A glutamate on a surface loop marked the site on the target, a leucine-responsive regulatory protein of the Lrp/AsnC family from Alphaproteobacteria. Nearby lay a histidine-bearing loop, the end of a helix and a β-strand. The binder was a 123-residue nanobody (VHH).

Target sequence: MDRIDRKILTLLQKDASIANNDLADLVGLSPSSCLRRVRQLKEKGIITKIVALTDPKKLGRTLKAIVTVKLADHGTVARKQWLTDMKCEVAISQIYSVSGETDAVVMFNLIDMEEFQELSQRLFADDENVIQYQSLFVLEQHKFDLALQP

Starting nanobody: EVQLLESGGGEVQPGGSLRLSCAASGFIPGAILSSWYRQAPGKQREWVSTISKRGNIYYAESVKGRFTISRDNAKNTLYLQMSSLRAEDTAVYYCAKIAKLPPPFGFTPEMYWGQGTLVTVKP

Backbone model:
């Protein structure tokens, strides 16, 4: 990956809706060469997908929660099934397996506390594999930046 | 004050069998899991087997097919039937019960432990 590819990635991570002609001008390429480089970055899996970021409040999802979860010691099969069920929930945007006393961290974008109560009852309280969870409700988001230095 | 009391440990020949028992002295509110753990000298405590309140049963891979967990709810007693015992099964075996105690917007486990019973597998 060369200097021009890194500049393309920097610009696309800021705004992927930029027209190819404008992107080419900014990086010093012909439009056809720029298009070919972007295609190669996608083919190599360096660009995995292009998506829109939305304002959750304008979508009616005004409650953000970070939940830490501890699972019982009784085997990888139960953990895999729990993760499968969690991945199917549209209110959950991120799930991480983490080191330490906590097993997983789960990120929710919820409509309200009623939705959280239903989900936490079904996903945590009613699941015998979940032995502990703690909810951290987000009061303010100070930084959310997905751009990476290429 | 609820206590868990293990019994049935002892010395046994390789290939032999033992049955461990764990009697609970009373009711544990919110109890969901009953488990066996073991700790060999110089090693960390490791999970062996669990039976859930709903009756689901789980085993560590190292004991699967050789150990059987069971319970008698009328006697408030948990069992571990160990067979085909090997030298690596030598350990202090602990009974544990886990309860969910629901605070606002979460819960934390309450762990109840027995004092342990020694199992020694000798040549």
């Amino acid at each position: 990956m060369d200097r021009i590819d890194r500049k393309i990635l920097t610009l696309l991570q800021k705004d992927a809706s930029i027209a190819n002609n404008d992107l080419a001008d900014l990086v010093g390429l012909s439009p056809s060469s720029c298009l070919r480089r972007v295609r190669q970055l996608k083919e190599k899996g360096i660009i995995t997908k292009i998506v829109a970021l939305t304002d959750p409040k304008k979508l009616g999802r005004t409650l953000k929660a970070i939940v830490t979860v501890k699972l019982a010691d009784h085997g990888t099969v139960a953990r895999k099934q729990w993760l499968t069920d969690m991945k199917c929930e549209v209110a959950i945007s991120q799930i991480y397996s983490v080191s330490g006393e906590t097993d997983a961290v789960v990120m929710f974008n919820l409509i309200d506390m009623e939705e959280f109560q239903e989900l936490s009852q079904r996903l945590f309280a009613d699941d015998e594999n979940v032995i502990q969870y703690q909810s951290l409700f987000v009061l303010e988001q100070h930084k959310f930046d997905l751009a990476l230095q290429p | 004050e609820v206590q868990l009391l293990e019994s049935g440990g002892g010395e046994v020949q390789p290939g032999g069998s033992l049955r461990l028992s764990c009697a609970a002295s009373g009711f544990i509110p919110g109890a969901i899991l009953s488990s066996w753990y073991r700790q060999a000298p110089g090693k960390q405590r490791e999970w062996v087997s669990t039976i859930s309140k709903r009756g689901n049963i789980y085993y560590a891979e190292s004991v699967k097919g050789r150990f059987t967990i069971s319970r008698d709810n009328a006697k408030n007693t948990l069992y571990l039937q160990m067979s085909s015992l090997r030298a690596e099964d030598t350990a202090v075996y602990y009974c544990a019960k886990i309860a969910k105690l629901p605070p606002p917007f979460g819960f934390t486990p309450e762990m109840y432990w027995g004092q342990g019973t020694l199992v020694t597998v000798k040549p």

All structures and binding outcomes described here were predicted by computation, and none was measured. In each round, a variant was compared with the parent sequence, the best design up to that point, and its replacements were carried forward only if it ranked higher. Numbering runs sequentially along each chain and follows no antibody scheme. Residues belong to the nanobody unless assigned to the target.

## Round 1: Positions 32 and 58

Ile32→Val/Tyr58→Gln altered two binding loops, CDR1 and CDR2. Ile32 had only grazed target Glu128 and Ile131, whereas Tyr58 had rested against target His74 and hydrogen-bonded to target Glu128. Should these replacements be made, the prediction ran, recognition of the target would deteriorate. No reliable bound structure emerged. Loss of the aromatic ring beside the histidine was a plausible cause, although the valine could have contributed.

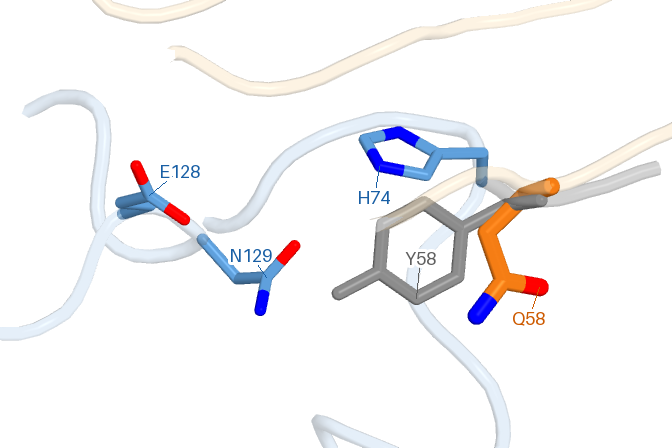
Tyr58→Gln near target His74, Glu128 and Asn129, with the old side chain in gray, the new one in orange and target residues in blue. These views use one predicted model apiece and draw its polar contacts as dashes; the text counts only contacts that most of the models share.

## Round 2: Positions 52 and 109

Ser52→Arg/Pro109→Tyr replaced a CDR2 serine hydrogen-bonded to target Glu128 and a CDR3 proline lying against target Gln132. The predicted effect on binding was unfavorable. The variant could not be placed with confidence. Arginine might seem a natural partner for glutamate, but it may have been too long for the serine's niche, and removing proline may have loosened CDR3.

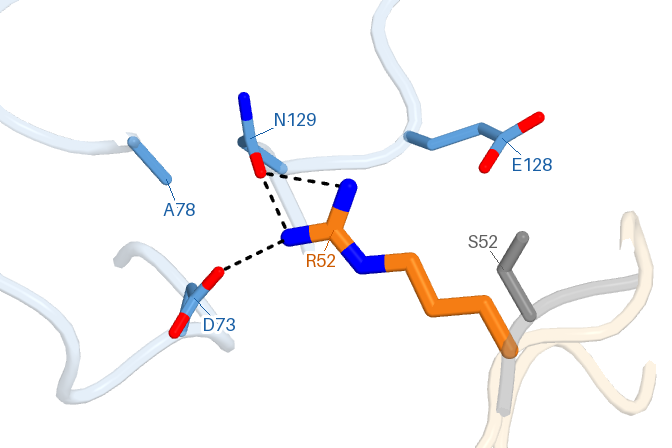
Ser52→Arg with target Asp73, Ala78, Glu128 and Asn129.

## Round 3: Positions 50 and 58

Thr50→Leu/Tyr58→Asp changed CDR2 residues that both leaned on target His74. What the pair produced was weaker predicted binding. Its contacts remained uncertain, but aspartate removed the ring and would have put a negative charge near target Glu128, while leucine may have crowded the histidine.

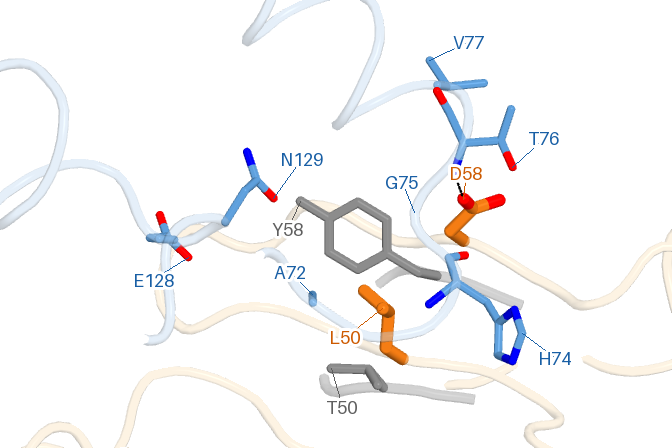
Thr50→Leu/Tyr58→Asp among target residues including His74, Gly75 and Glu128.

## Round 4: Positions 52 and 108

Ser52→Lys/Thr108→Val exchanged the serine bonded to target Glu128 and a CDR3 threonine touching target Gln132. Were both made, recognition was expected to decline. The complex had no dependable geometry. Lysine echoed the earlier arginine, suggesting that a small hydrogen-bond donor suited position 52 better than a long cation, though neither was tested alone.

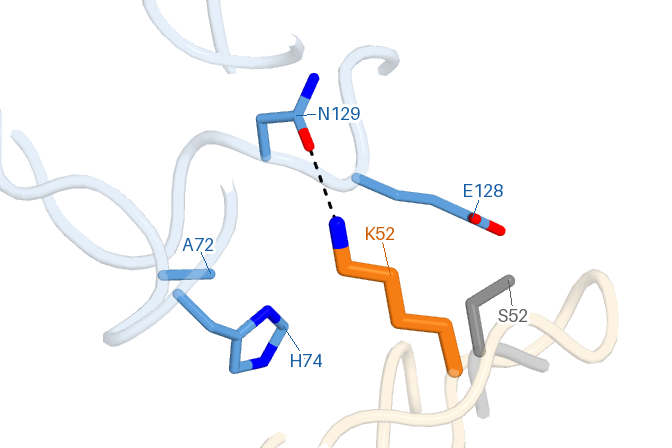
Ser52→Lys with target Ala72, His74, Glu128 and Asn129.

## Round 5: Positions 105 and 107

Phe105→Ser/Phe107→Asp put polar groups in place of two CDR3 rings. Phe105 had contacted target Met113 and Phe137, and Phe107 had lain against target Phe124, Ala125 and Val130 through Tyr133. Their backbones had hydrogen-bonded to target Ser135 and Tyr133, respectively. The computed verdict was essentially no effect, and the parent sequence was retained.

Ser105 now only brushed target Tyr133. The backbones of Asp107 and Gly106 bonded to target Gln132, and Lys100 gained contact with target Ile131. The loop appeared to have settled differently on the strand, perhaps offsetting the lost aromatic packing.

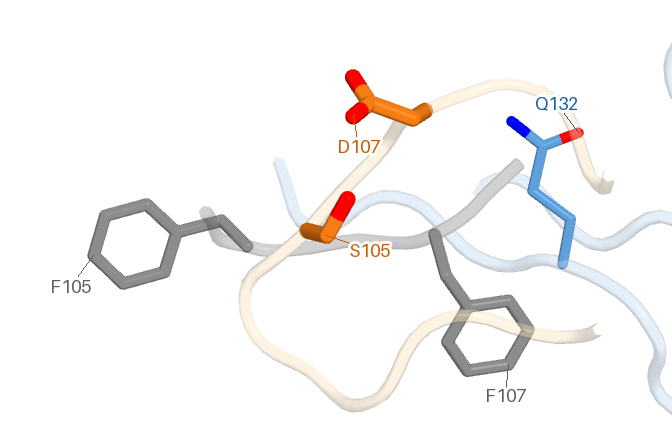
Phe105→Ser/Phe107→Asp near target Gln132, with the old binder superimposed on the new pose.

## Round 6: Positions 32 and 107

Ile32→Phe/Phe107→Ile enlarged a CDR1 residue at the fringe of target Glu128 and Ile131 and shrank the CDR3 residue lying between the target's helix and strand. What resulted, in the prediction, was weaker binding, with no trustworthy arrangement to inspect. Because the Phe107 ring had been dispensable in round 5, its loss was an incomplete explanation. Branching at 107 or bulk at 32 may have interfered.

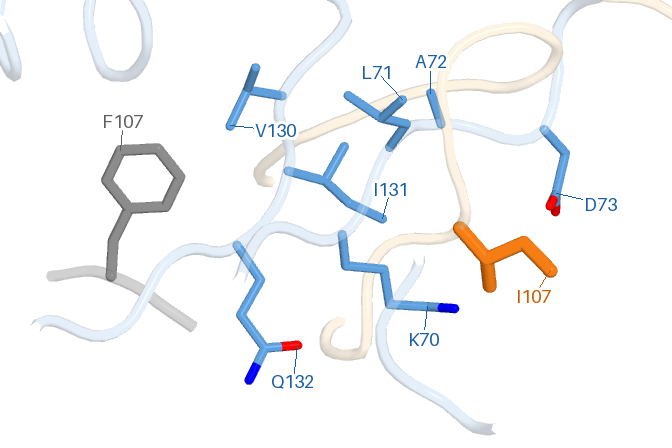
Phe107→Ile, overlaid on the earlier design's pose, with target Lys70 through Asp73 and Val130 through Gln132.

## Round 7: Positions 98 and 100

Ile98→Leu/Lys100→Trp changed the start of CDR3. Ile98 had rested on target Ile131, and Lys100 had donated hydrogen bonds to the backbone of target Phe124, Ala125, Asp127 and Val130. Should both be made, recognition was predicted to deteriorate sharply. No credible binding mode was found. Carbonyl oxygens exposed at the end of a helix attract positively charged donors, a role that bulky, neutral tryptophan probably could not fill. The leucine's share was unknown.

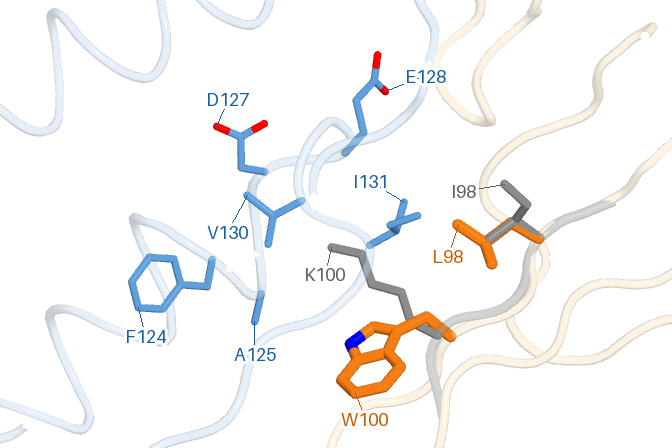
Ile98→Leu/Lys100→Trp, overlaid on the earlier design's pose, with target residues including Phe124, Ala125, Asp127 and Ile131.

## Round 8: Position 58

Tyr58→Ser, made alone, shortened the side chain that met target His74 and Glu128. For predicted binding, the change was unfavorable. Although the new contacts could not be established, a hydroxyl by itself seemed insufficient, presumably because serine lacked the ring's reach and packing surface.

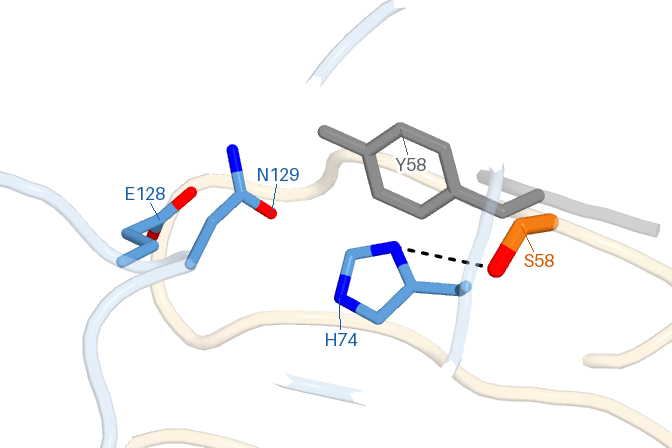
Tyr58→Ser with target His74, Glu128 and Asn129.

## Round 9: Positions 100 and 108

Lys100→Leu/Thr108→Met placed hydrophobic residues where lysine had bonded to the target backbone and threonine had touched target Gln132. What this produced was far weaker computed binding, without a well-defined complex. As in round 7, a large loss accompanied removal of the charge at 100. Leucine's inability to donate side-chain hydrogen bonds was the likeliest reason, though the methionine was not tested separately.

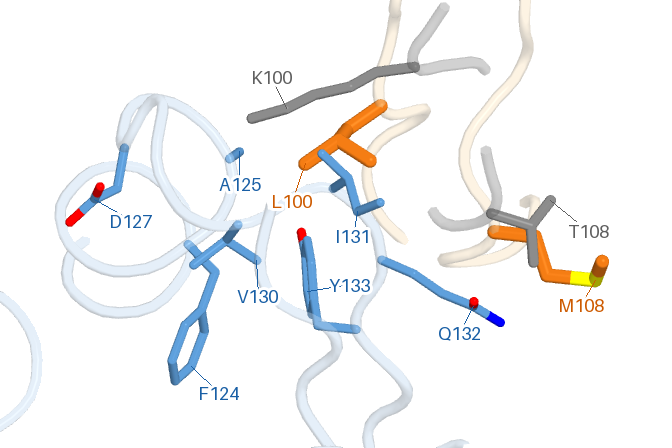
Lys100→Leu/Thr108→Met with target residues including Ala125, Asp127, Val130 and Gln132.

## Round 10: Positions 50 and 58

Thr50→Asn/Tyr58→Leu again altered the CDR2 neighbors of target His74. With these replacements in place, recognition was expected to worsen. The nanobody's placement was uncertain. Glutamine, aspartate, serine and leucine at 58 had now all appeared in poorer variants, suggesting that neither polarity nor hydrophobicity could stand in for a flat ring.

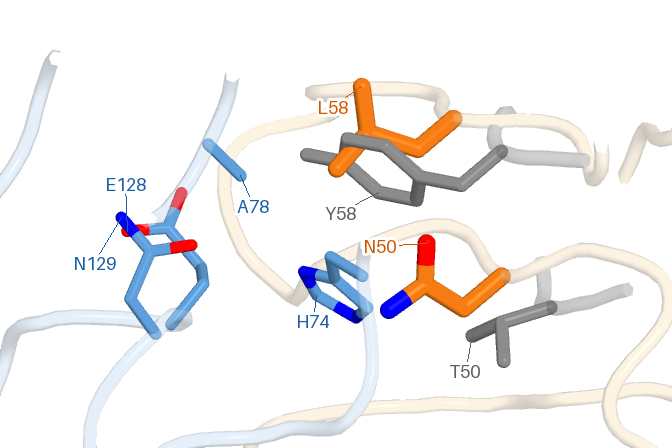
Thr50→Asn/Tyr58→Leu with target His74, Ala78, Glu128 and Asn129.

## Round 11: Position 98

Ile98→Tyr introduced an aromatic side chain where isoleucine had nestled against target Ile131. The modelled effect was unfavorable. No firm structure was available to show why, but the larger, more polar tyrosine may have fitted poorly into a compact aliphatic contact.

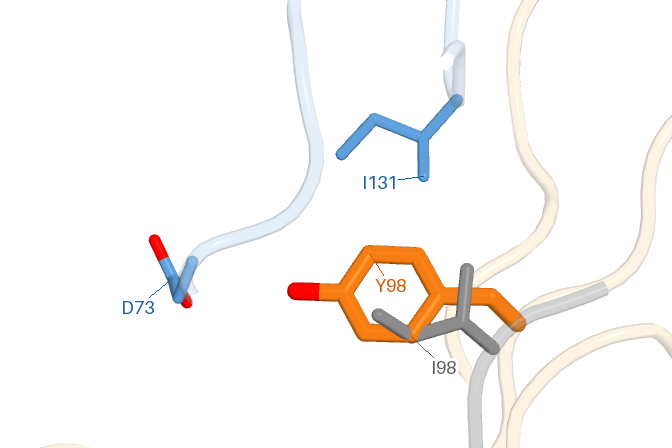
Ile98→Tyr with target Asp73 and Ile131.

## Round 12: Position 100

Lys100→Arg exchanged the amine bonded to the backbone of target Phe124, Ala125, Asp127 and Val130 for a guanidinium group. What it produced was much tighter predicted binding, and the variant became the parent sequence.

Arg100 kept those bonds except the one to target Phe124, and it also pressed against target Ala125 and Ile131. In CDR2, the backbones of Lys53 and Arg54 gained hydrogen bonds to target Glu128, while Asn56 and Tyr58 lost theirs. Arginine preserved the charge while spreading its donors over a broad, flat group, which probably let it satisfy the carbonyls and pack at the same time.

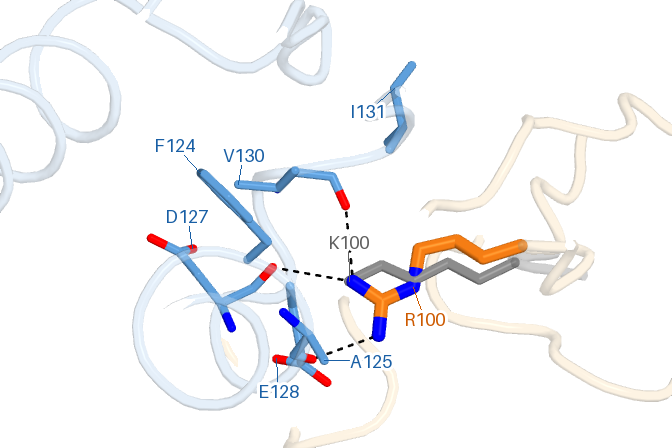
Lys100→Arg with target Phe124, Ala125, Asp127, Glu128, Val130 and Ile131.

## Round 13: Positions 105 and 106

Phe105→Val/Gly106→Phe shifted a ring one place along CDR3. Phe105 had touched target Met113 and Phe137 and bonded through its backbone to target Ser135, while Gly106 had skimmed target Tyr133. Should this shift be made, recognition was predicted to suffer.

Neither new residue held a lasting contact. Target Glu128 also lost its bonds to the Lys53 and Arg54 backbones and regained the one to Asn56. Branched valine, or the loss of flexible glycine, may have kept the loop from lying along the strand.

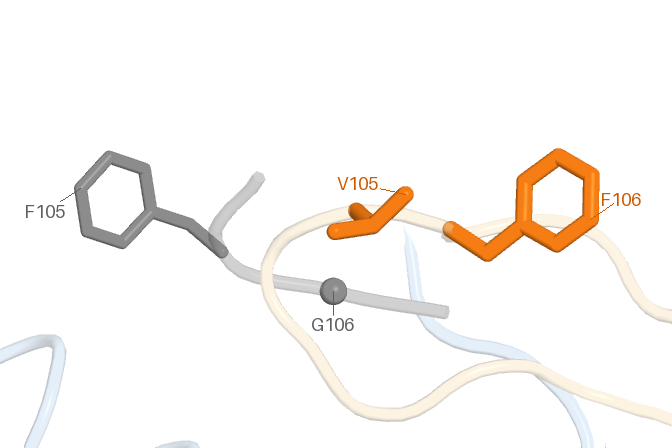
Phe105→Val/Gly106→Phe, with the old binder superimposed on the new pose and no target residue near enough to draw.

## Round 14: Positions 105 and 111

Phe105→Gly/Met111→Tyr removed the ring beside target Met113 and Phe137 and replaced a CDR3 methionine that had no persistent contact. The predicted effect was favorable, and both replacements entered the parent sequence.

Gly105 preserved the backbone hydrogen bonding to target Ser135, and Tyr111 lightly touched target Lys70 and Ile131. The backbone at 105 thus seemed to matter more than the ring, although the gain could have come from either replacement.

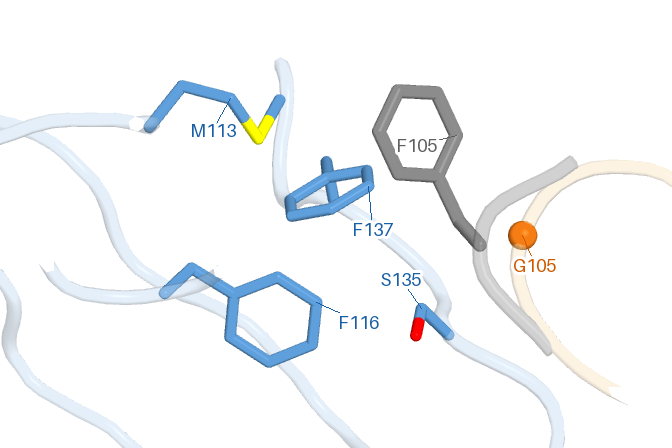
Phe105→Gly with target Met113, Phe116, Ser135 and Phe137.

## Round 15: Positions 54 and 56

Arg54→Tyr/Asn56→Lys altered the tip of CDR2. Arg54 had bonded to the backbone of target Asp126 and held target Glu128 through packing and its own backbone, whereas Asn56 had scarcely reached that glutamate. What followed was weaker modelled binding.

Both new residues made only glancing contact with target Glu128, and the backbone bond from Lys53 disappeared. A positive charge at 56 apparently could not make up for the disturbed hydrogen bonds.

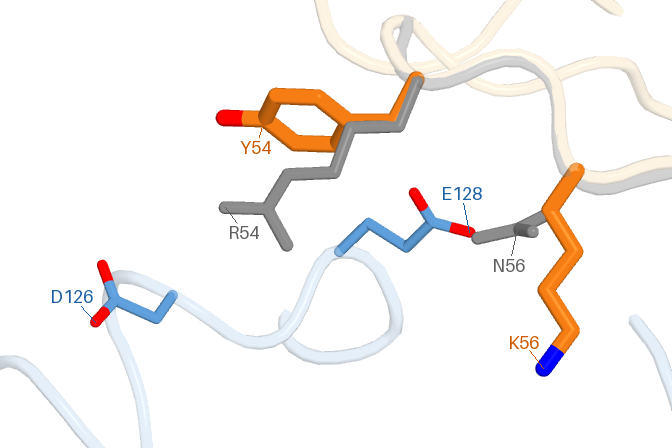
Arg54→Tyr/Asn56→Lys with target Asp126 and Glu128.

## Round 16: Positions 54 and 106

Arg54→Lys/Gly106→Ala changed the arginine engaging target Asp126 and Glu128 and the glycine grazing target Tyr133. Were these made, recognition was expected to deteriorate greatly.

Yet Lys54 reproduced the arginine's interactions, and Ala106 brushed target Tyr133 and Gln134, so the contacts did not explain the loss. Position 106 may have needed a backbone conformation accessible mainly to glycine, which would also fit round 13, but neither round isolated it.

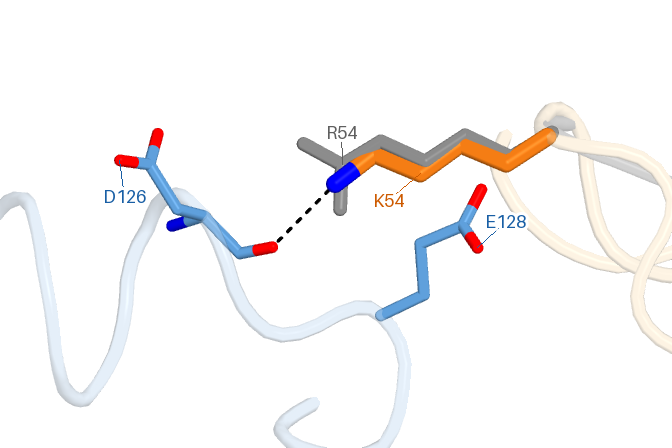
Arg54→Lys with target Asp126 and Glu128.

## Round 17: Position 105

Gly105→Ile added a hydrophobic side chain to the residue whose backbone bonded to target Ser135. The computed effect was unfavorable. Ile105 lay against target Ser135 and Phe137, but the hydrogen bonds were gone, and Pro109 lost contact with target Ile131. Since both phenylalanine and glycine had supported those bonds, the difficulty was probably the β-branching shared by isoleucine and valine, more than size.

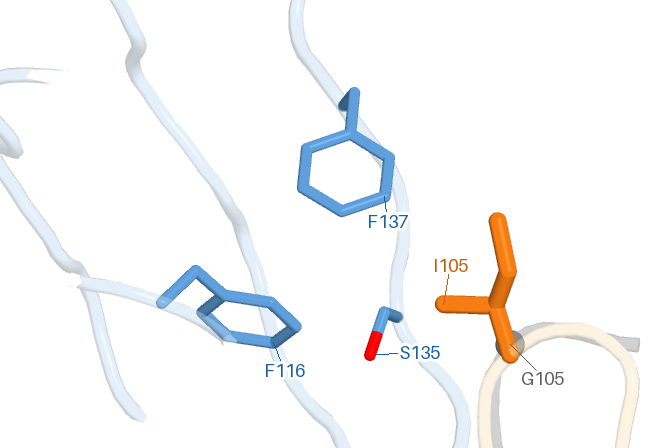
Gly105→Ile with target Phe116, Ser135 and Phe137.

## Round 18: Positions 103 and 108

Pro103→Ile/Thr108→Arg replaced a CDR3 proline with no stable target contact and the threonine resting on target Gln132. What the pair produced was tighter predicted binding, and both were kept.

Ile103 just reached target Tyr133, and Arg108 continued to lie against target Gln132. Such small differences did not account for the gain, which may have reflected a change in loop shape or flexibility.

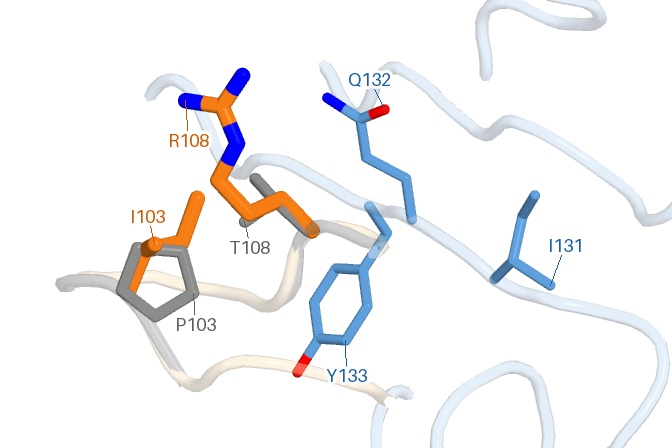
Pro103→Ile/Thr108→Arg with target Ile131, Gln132 and Tyr133.

## The resulting design

The best design of the series carried Lys100→Arg/Pro103→Ile/Phe105→Gly/Thr108→Arg/Met111→Tyr. Its predicted binding was far better than that of the starting nanobody, and its interface was modelled with confidence.

Final nanobody: EVQLLESGGGEVQPGGSLRLSCAASGFIPGAILSSWYRQAPGKQREWVSTISKRGNIYYAESVKGRFTISRDNAKNTLYLQMSSLRAEDTAVYYCAKIARLPIPGGFRPEYYWGQGTLVTVKP

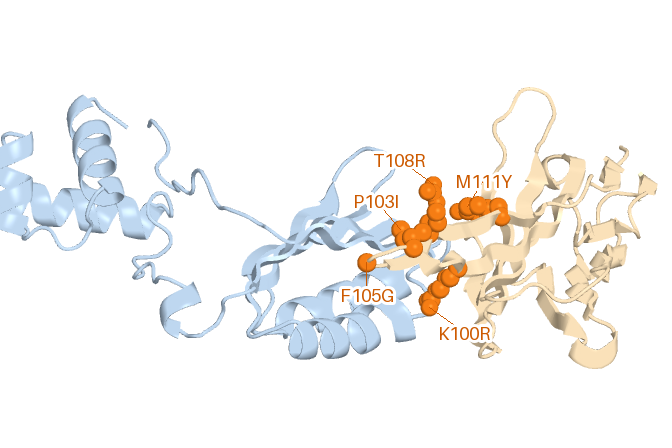
The whole final complex, with the target in pale blue, the binder in pale orange and side chains that differ from the start as orange spheres.

Above all, the predictions favored a positively charged donor at nanobody position 100, facing the backbone carbonyls of target Ala125, Asp127 and Val130. Arginine ranked well above lysine, and variants with hydrophobic residues there fared very poorly. Around target Glu128, they favored a small Ser52 and retention of Arg54, with the CDR2 backbone supplying hydrogen bonds. Target His74 was best met by an aromatic Tyr58 alongside Leu33, Trp47 and Thr50, while framework Tyr37 bonded to target Asp73.

Along the target's strand, the preferred arrangement had aliphatic Ile98 against target Ile131, glycines at 105 and 106, and backbone bonds from positions 105 and 107 to target Ser135 and Tyr133. Arg108 and Pro109 covered target Gln132. Phe107 packed broadly, although one variant did about as well without it. The predictions argued against long cations at 52, loss of the ring at 58, tyrosine at 98 and β-branched residues at 105. The evidence was firmest at positions 58, 98, 100 and 105, where replacements had been examined singly.